The target was ribosomal-protein-serine acetyltransferase from Roseivivax lentus. Its site consisted of two helical stretches and nearby loops. Every structure and outcome described here was computed, and none rests on a binding measurement.

Target sequence: MTSDETCIAAPFQPGDTLAYLDAVARSFPDLARTTAWAGSAFDAQPRLVWAQSRAGAWAAGSEFSFALKSRDGHAFLGVCGLGRIDWTHRCGNLSFWTATGQTRRGVATCGARAVISFGFTQLGLARIEILTAVDNIATCRVAEKLGATKEGVLAARLMISGKRRDAALYAMTAPPA

Starting minibinder, 75 residues: MKYKIEVYEAKNEEEREKILKELKKEIEKKGYKELKQLPGGSLFFEKDGDKVLILPVPPNDDKIRLIVIWEKKEN

A model of the two together, with the target as the first chain:
């Protein structure tokens, strides 16, 4: 926790479902530009399926999703999570988004710090990656604020809104034991 | 929890508002009470732990929609 803490990251719960759906719907124009899963129009059904599957994914060790909330717990601010985990090599991918109107308040950085700490200390990951389109300046800046090293640009690595995109690869490694 | 999703299409914002008012009356007639209205115009309702969310979604290809999501507790 830092003096700049602006949010709480808590494991995504079934009770977060409606607030999550509301936040995705409100944020959809921004999400459609920046995320692969958003598609061309808001569709509540796949987002409901995603929300309902969070506890199972956590139990299986495949994805660990966190609701980002205001410090009083009343506002749903976004999602941050670890996925695409390779347990042999202890490497995972961090992804996050914040609701429209909650950007530039440090929410992504605050939430990401908490989830990264969870990944290193609770999951025992050795390496956490952030992969984003090279022109997603906001996410790139969050990665830099987190102290991640930009390791390169991966040609044609992402598909977003029907377009193949080059990706910036950022990574952090666990502190020495 | 069990969920049901209903989608309502409107020709324009005026018709969407009319549909919203009608849906609100039907939901309240079923005994739900409005908890709050969010800044984006979404409405939350509750009855004994069951919840309803009305989502006015951004337009897509000139389609204007309301999505109603019913959330019911499992026994």
């Amino acid at each position: 926790m830092t003096s700049d803490e602006t949010c709480i990251a808590a494991p995504f719960q079934p009770g977060d479902t409606l607030a999550y759906l509301d936040a995705v719907a409100r944020s959809f124009p921004d999400l459609a530009r920046t995320t692969a899963w958003a598609g061309s129009a808001f569709d509540a059904q796949p987002r409901l399926v995603w929300a309902q599957s969070r506890a199972g994914a956590w139990a299986a060790g495949s994805e660990f999703s966190f609701a980002l909330k205001s410090r009083d717990g009343h506002a749903f601010l976004g999602v941050c999570g670890l996925g695409r985990i390779d347990w042999t090599h202890r490497c995972g991918n961090l992804s996050f988004w914040t609701a429209t109107g909650q950007t530039r308040r440090g929410v992504a950085t605050c939430g990401a710090r908490a989830v990264i700490s969870f990944g290193f200390t609770q999951l025992g990951l050795a390496r956490i990656e952030i992969l984003t389109a090279v022109d997603n300046i906001a996410t790139c800046r969050v990665a830099e604020k987190l102290g991640a090293t930009k390791e390169g640009v991966l040609a044609a690595r992402l598909m977003i809104s029907g377009k193949r995109r080059d990706a910036a690869l950022y990574a952090m490694t666990a502190p020495p034991a | 929890m069990k969920y049901k999703i209903e989608v309502y299409e409107a020709k324009n914002e005026e018709e969407r508002e009319k549909i919203l008012k009608e849906l609100k009356k039907e939901i309240e007639k079923k005994g739900y009470k409005e908890l709050k209205q969010l800044p984006g115009g979404s409405l939350f309702f509750e009855k004994d732990g069951d919840k309803v969310l009305i989502l006015p979604v951004p337009p897509n290809d000139d389609k204007i929609r309301l999505i109603v999501i019913w959330e019911k507790k499992e026994n």

The binder laid its strands against the target's helices. Its mostly hydrophobic face covered target Leu18, Leu21, Phe42 and Leu48, while binder Tyr3 and Ser42 formed hydrogen bonds to target Thr17 and Asp22, respectively. This design served as the initial running best.

The first variant had glutamine in place of Leu38, methionine in place of Leu53 and lysine in place of Glu71. Among these strand residues, Leu38 had touched target Asp22, Glu71 target Leu18, and Leu53 both. The combination was predicted to be harmful. Neither Gln38 nor Met53 held on to Asp22, Lys71 only grazed Leu18, and binder Phe44 lost Leu18 too. Thinner coverage of this helix probably contributed.

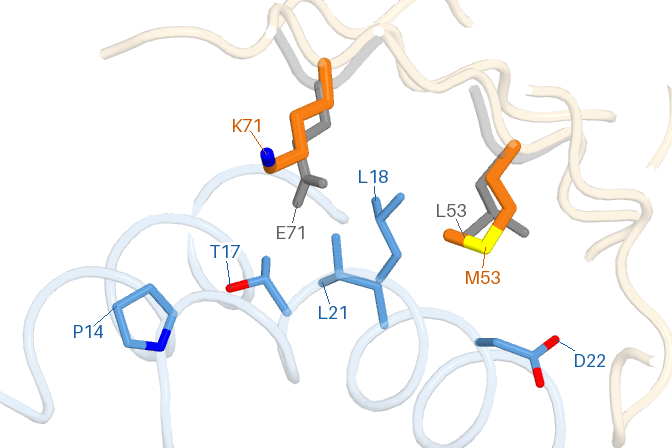
Methionine in place of Leu53 and lysine in place of Glu71 are shown near target Leu18 and Asp22, with old side chains gray, new ones orange and target residues blue. Throughout, dashed lines are the polar contacts of just the one model drawn; a bond that most other predictions lack is treated as absent in the text.

The next variant carried arginine in place of Lys36, methionine in place of Asn60 and phenylalanine in place of Ile69. Lys36 and the loop residue Asn60 had skimmed target His74 and Ser40, respectively, while Ile69 had rested on target Leu18 and Leu21. These edits were expected to hurt. Arg36 changed little, Met60 reached target Phe28 and Pro29, and Phe69 added target Ala44. However, binder Ile5 lost Ala44 and binder Leu55 lost target Phe42, suggesting that added bulk disturbed existing packing.

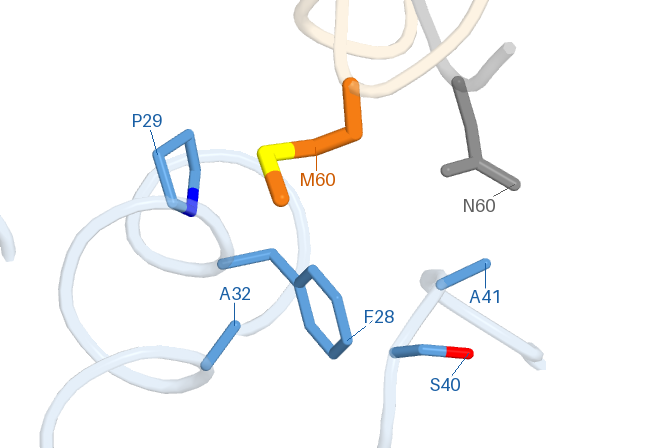
Methionine in place of Asn60 is shown with target Phe28, Pro29 and Ser40.

Glutamine in place of Leu55 was tried alone. This fourth-strand leucine had lain against target Asp22, Ala25 and Phe42. The edit was predicted to be very harmful, and no reliable bound arrangement emerged. A polar amide was probably a poor substitute for hydrocarbon beside a methyl group and an aromatic ring.

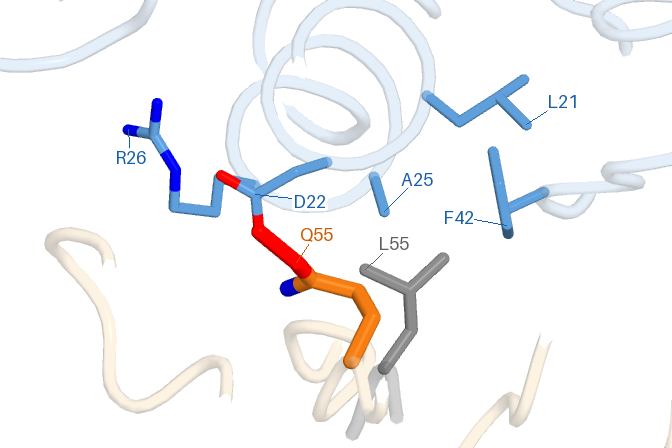
Glutamine in place of Leu55 is shown with target Asp22, Ala25 and Phe42.

Another variant combined phenylalanine in place of Ile5 with arginine in place of Leu53. Ile5, on the first strand, had met target Ala44, Gln45 and Leu48, and Leu53 had covered target Leu18 and Asp22. The pair was expected to hurt badly, and the binder could not be placed with confidence. Crowding by the ring or burial of arginine's charge could have been responsible.

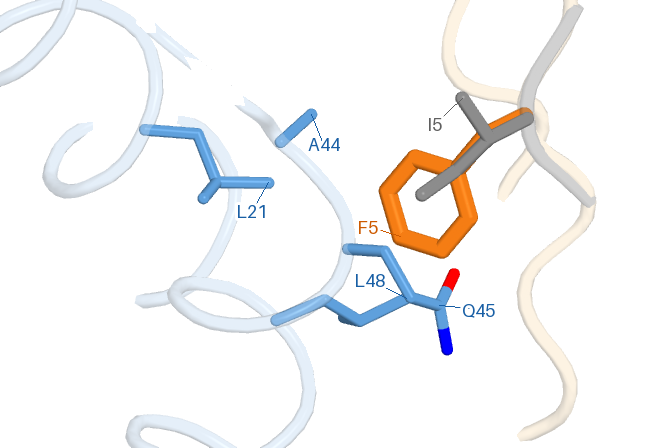
Phenylalanine in place of Ile5 is shown near target Ala44, Gln45 and Leu48, with the variant laid onto the earlier design's pose.

Next came isoleucine in place of Leu55, glutamine in place of Asn60 and methionine in place of Ile69. On the target, Leu55 had touched Asp22, Ala25 and Phe42, Asn60 had brushed Ser40, and Ile69 had met Leu18 and Leu21. Together the edits were predicted to be very harmful. Ile55 kept only Ala25, although Met69 retained both leucines and Gln60 gained target Phe28 and a hydrogen bond to the Ser40 backbone. Lost packing at position 55 may have contributed, but its share could not be separated.

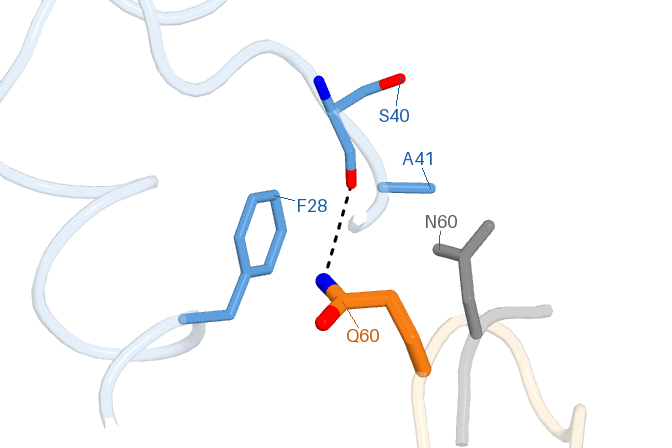
Glutamine in place of Asn60 is shown with target Phe28, Ser40 and Ala41.

Serine in place of Leu38 changed a second-strand residue that had leaned on target Asp22. This edit was expected to help, and the variant became the running best. Ser38 formed a hydrogen bond to Asp22, while binder Phe44 gained contact with target Ala19 and Asp22. A small hydroxyl-bearing side chain plausibly suited the carboxylate better than leucine had, and may have let the nearby ring settle closer.

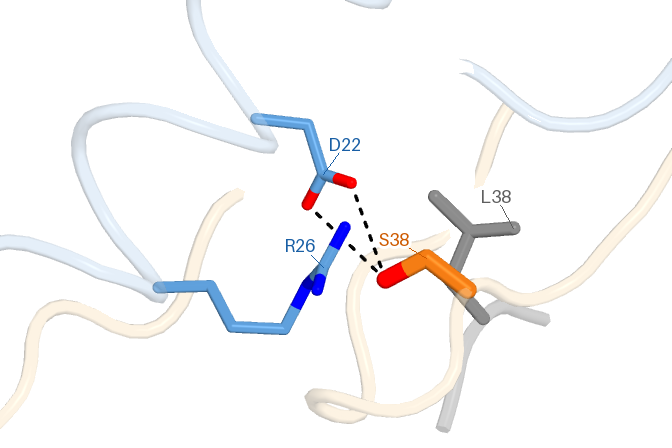
Serine in place of Leu38 is shown with target Asp22 and Arg26.

That design then received asparagine in place of Ser38, aspartate in place of Pro39 and isoleucine in place of Leu55. Ser38 had bonded to target Asp22, the loop residue Pro39 had grazed target Arg26, and Leu55 had spanned target Asp22, Ala25 and Phe42. The set was predicted to be harmless but offered no gain, so it was not kept. The hydrogen bond vanished, Asp39 scarcely reached Arg26, and Ile55 again held only Ala25. These losses did not explain the unchanged outcome.

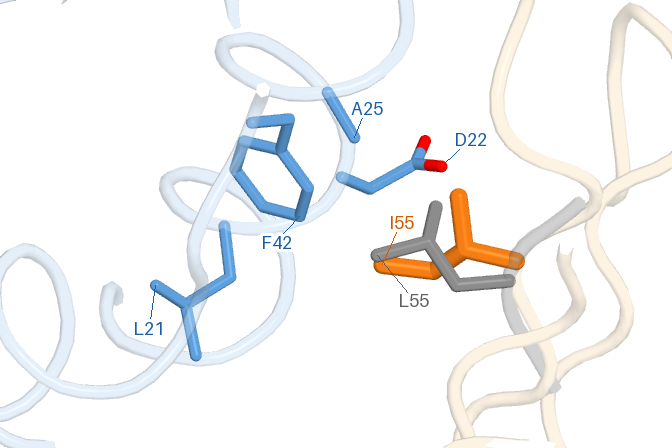
Isoleucine in place of Leu55 is shown with target Asp22, Ala25 and Phe42.

Proline in place of Ser38 was paired with isoleucine in place of Leu53. Both old residues had contacted target Asp22, and Leu53 had also covered target Leu18. The prediction was that this would hurt. Pro38 made no lasting contact and Ile53 lost Leu18, while binder Phe44 lost target Leu18 and Ala19, and binder Leu55 lost target Ala25. Proline, which lacks a backbone amide hydrogen, may have distorted the strand, or isoleucine's branching may have fitted poorly.

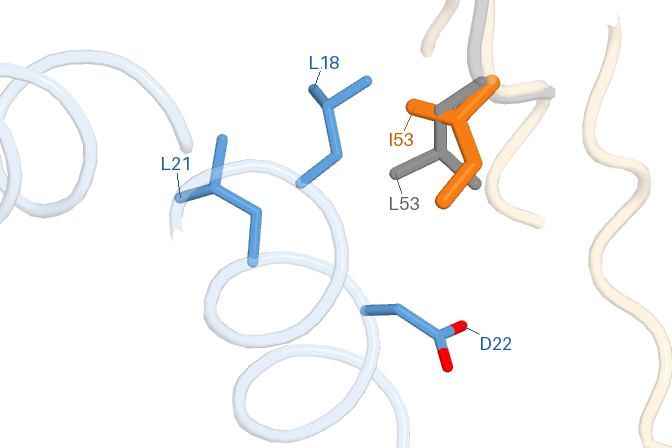
Isoleucine in place of Leu53 is shown with target Leu18, Leu21 and Asp22.

Leucine in place of Glu34 and aspartate in place of Glu46 altered the second and third strands, at positions without persistent target contact. The pair was predicted to be helpful and was carried into the running best. Neither new residue engaged the target, so the contacts offered no explanation. An effect on the binder's own sheet or charge was possible.

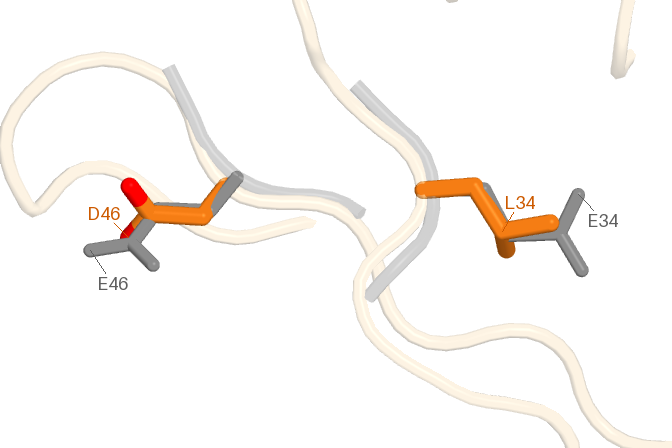
Leucine in place of Glu34 and aspartate in place of Glu46 are shown, with no target residue close enough to draw.

Alanine in place of Lys29 shortened a residue on the binder's helix that had made no stable contact with the target. It was expected neither to help nor to hurt, and the running best stood. Ala29 also stayed clear of the interface, which probably accounted for the indifference.

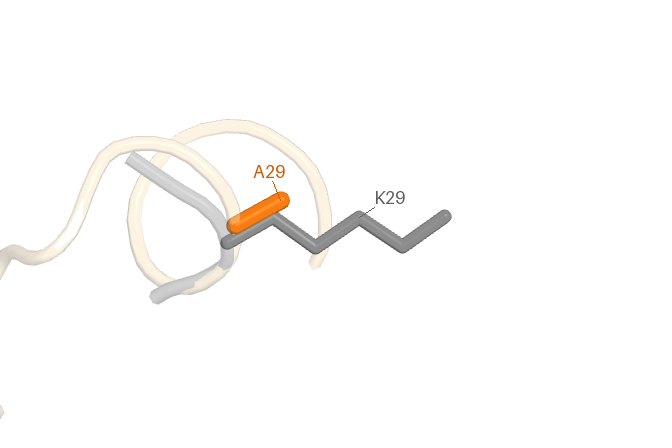
Alanine in place of Lys29 is shown, with no target residue nearby.

A further variant had leucine in place of Met1, glutamine in place of Arg65 and valine in place of Ile69. Met1 had brushed target Gln52. On the fifth strand, Arg65 had formed a hydrogen bond to the backbone of target Phe42, and Ile69 had touched target Leu18 and Leu21. Predicted to be helpful as a group, all three edits entered the running best. Leu1 settled on target Pro14, Gln65 gave up the hydrogen bond, and Val69 kept both leucines. Elsewhere, binder Lys36 bonded to the backbone of target His74, and binder Pro39 and Pro58 gained target Arg26 and Phe42, respectively, although some other packing was lost. The binder may have shifted into a better fit, but no single edit could be credited.

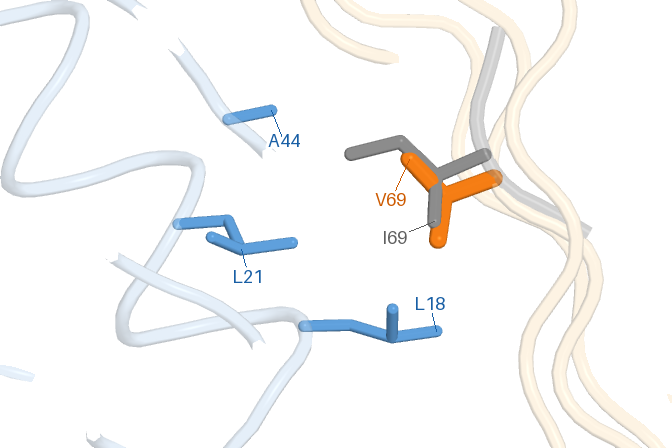
Valine in place of Ile69 is shown with target Leu18, Leu21 and Ala44.

Asparagine in place of Ser38 was then combined with proline in place of Leu55. Ser38 had bonded to target Asp22, and Leu55 had touched that residue along with target Ala25 and Phe42. This variant was expected to hurt. Asn38 hardly reached Asp22 and Pro55 kept only Ala25. Binder Leu53 gained packing, but the contacts of binder Lys36 and Pro39 disappeared. Because asparagine had been tolerated in an earlier combination, proline within a strand seemed the likelier cause.

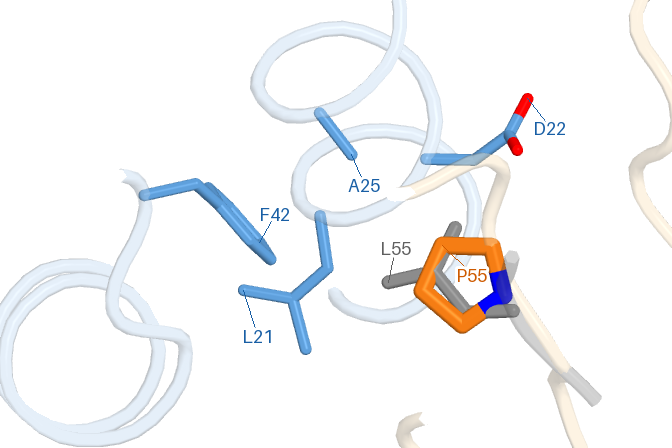
Proline in place of Leu55 is shown with target Asp22, Ala25 and Phe42.

Histidine in place of Asn60 changed a loop residue that by then rested on target Ala41. The edit was predicted to be harmless, without benefit, and was not retained. His60 made the same contact, suggesting that this spot could accommodate either polar side chain.

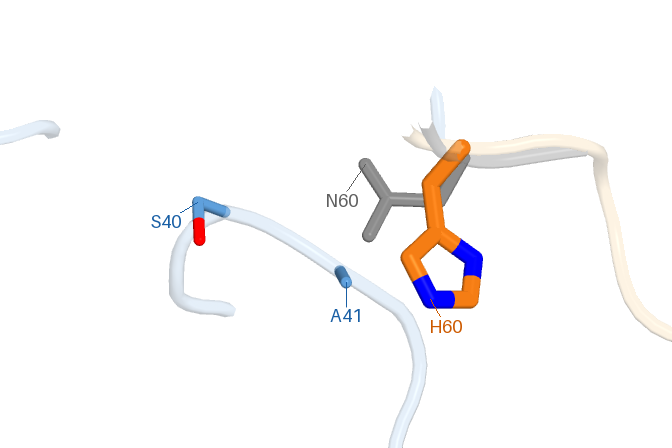
Histidine in place of Asn60 is shown with target Ser40 and Ala41.

Histidine in place of Asn60 was also tried alongside asparagine in place of Val7. Asn60 had touched target Ala41, whereas Val7, on the first strand, had no regular target partner. No appreciable effect was expected, and the running best stayed as it was. Asn7 remained off the interface, while His60 added packing against target Ser40 and a hydrogen bond to its backbone. That bond may simply have replaced one to water.

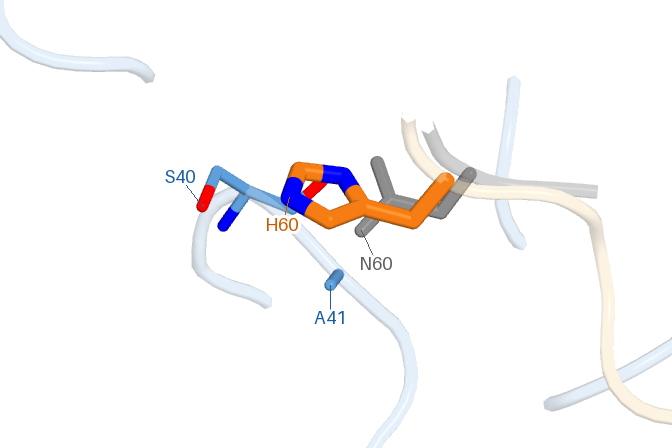
Histidine in place of Asn60, from the two-edit variant, is shown with target Ser40 and Ala41.

Asparagine in place of Phe44 came with leucine in place of Val57. From the third strand, Phe44 had covered target Leu18, Ala19 and Asp22, while the loop residue Val57 had touched target Phe42. The edits were predicted to be harmful. Leu57 kept its partner, but Asn44 made no sustained contact, and binder Ile5 and Pro39 lost target Leu48 and Arg26, respectively. Removal of the broad aromatic surface was the more plausible cause, though it was not tested alone.

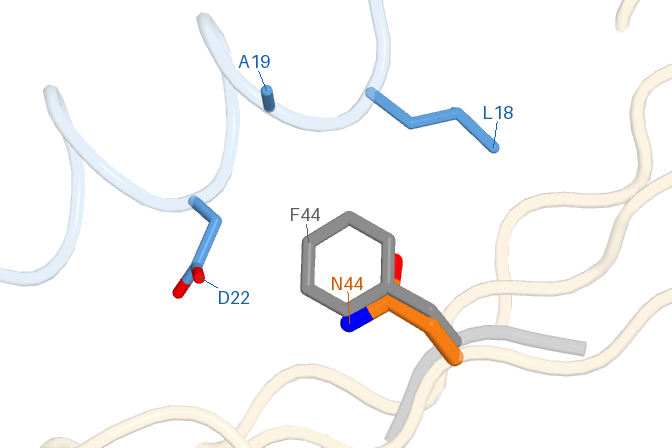
Asparagine in place of Phe44 is shown with target Leu18, Ala19 and Asp22.

The overall best design carried leucine in place of Met1, leucine in place of Glu34, serine in place of Leu38, aspartate in place of Glu46, glutamine in place of Arg65 and valine in place of Ile69. Together these edits were expected to help greatly relative to the start, and the interface was modelled with confidence.

Final sequence: LKYKIEVYEAKNEEEREKILKELKKEIEKKGYKLLKQSPGGSLFFDKDGDKVLILPVPPNDDKIQLIVVWEKKEN

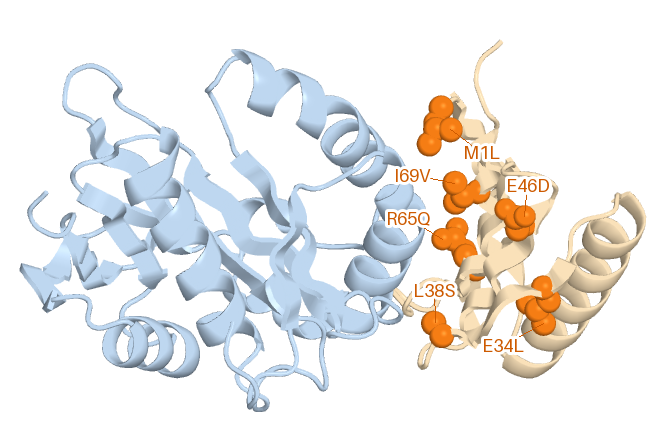
The final complex is shown with the target pale blue, the binder pale orange and the side chains that differ from the start as orange spheres.

The predictions favored a hydrophobic sheet face with small polar partners for target Asp22. On the binder, this meant aromatic Phe44 and aliphatic Leu53 and Val69 over target Leu18, Leu55 against target Ala25 and Phe42, and Tyr3 and Ile5 beside target Leu48. Binder Ser38 and Ser42 supplied hydroxyls to Asp22. The clearest evidence, from single edits, supported serine over leucine at position 38 and leucine over glutamine at position 55. Less certainly, because the edits came in groups, the predictions disfavored proline within the strands, aromatic bulk at positions 5 and 69, replacement of Leu53, and a small polar residue at position 44. Extra contacts from binder position 60 came with no predicted gain, so preserving the packing across the sheet appeared to matter more than extending its edge.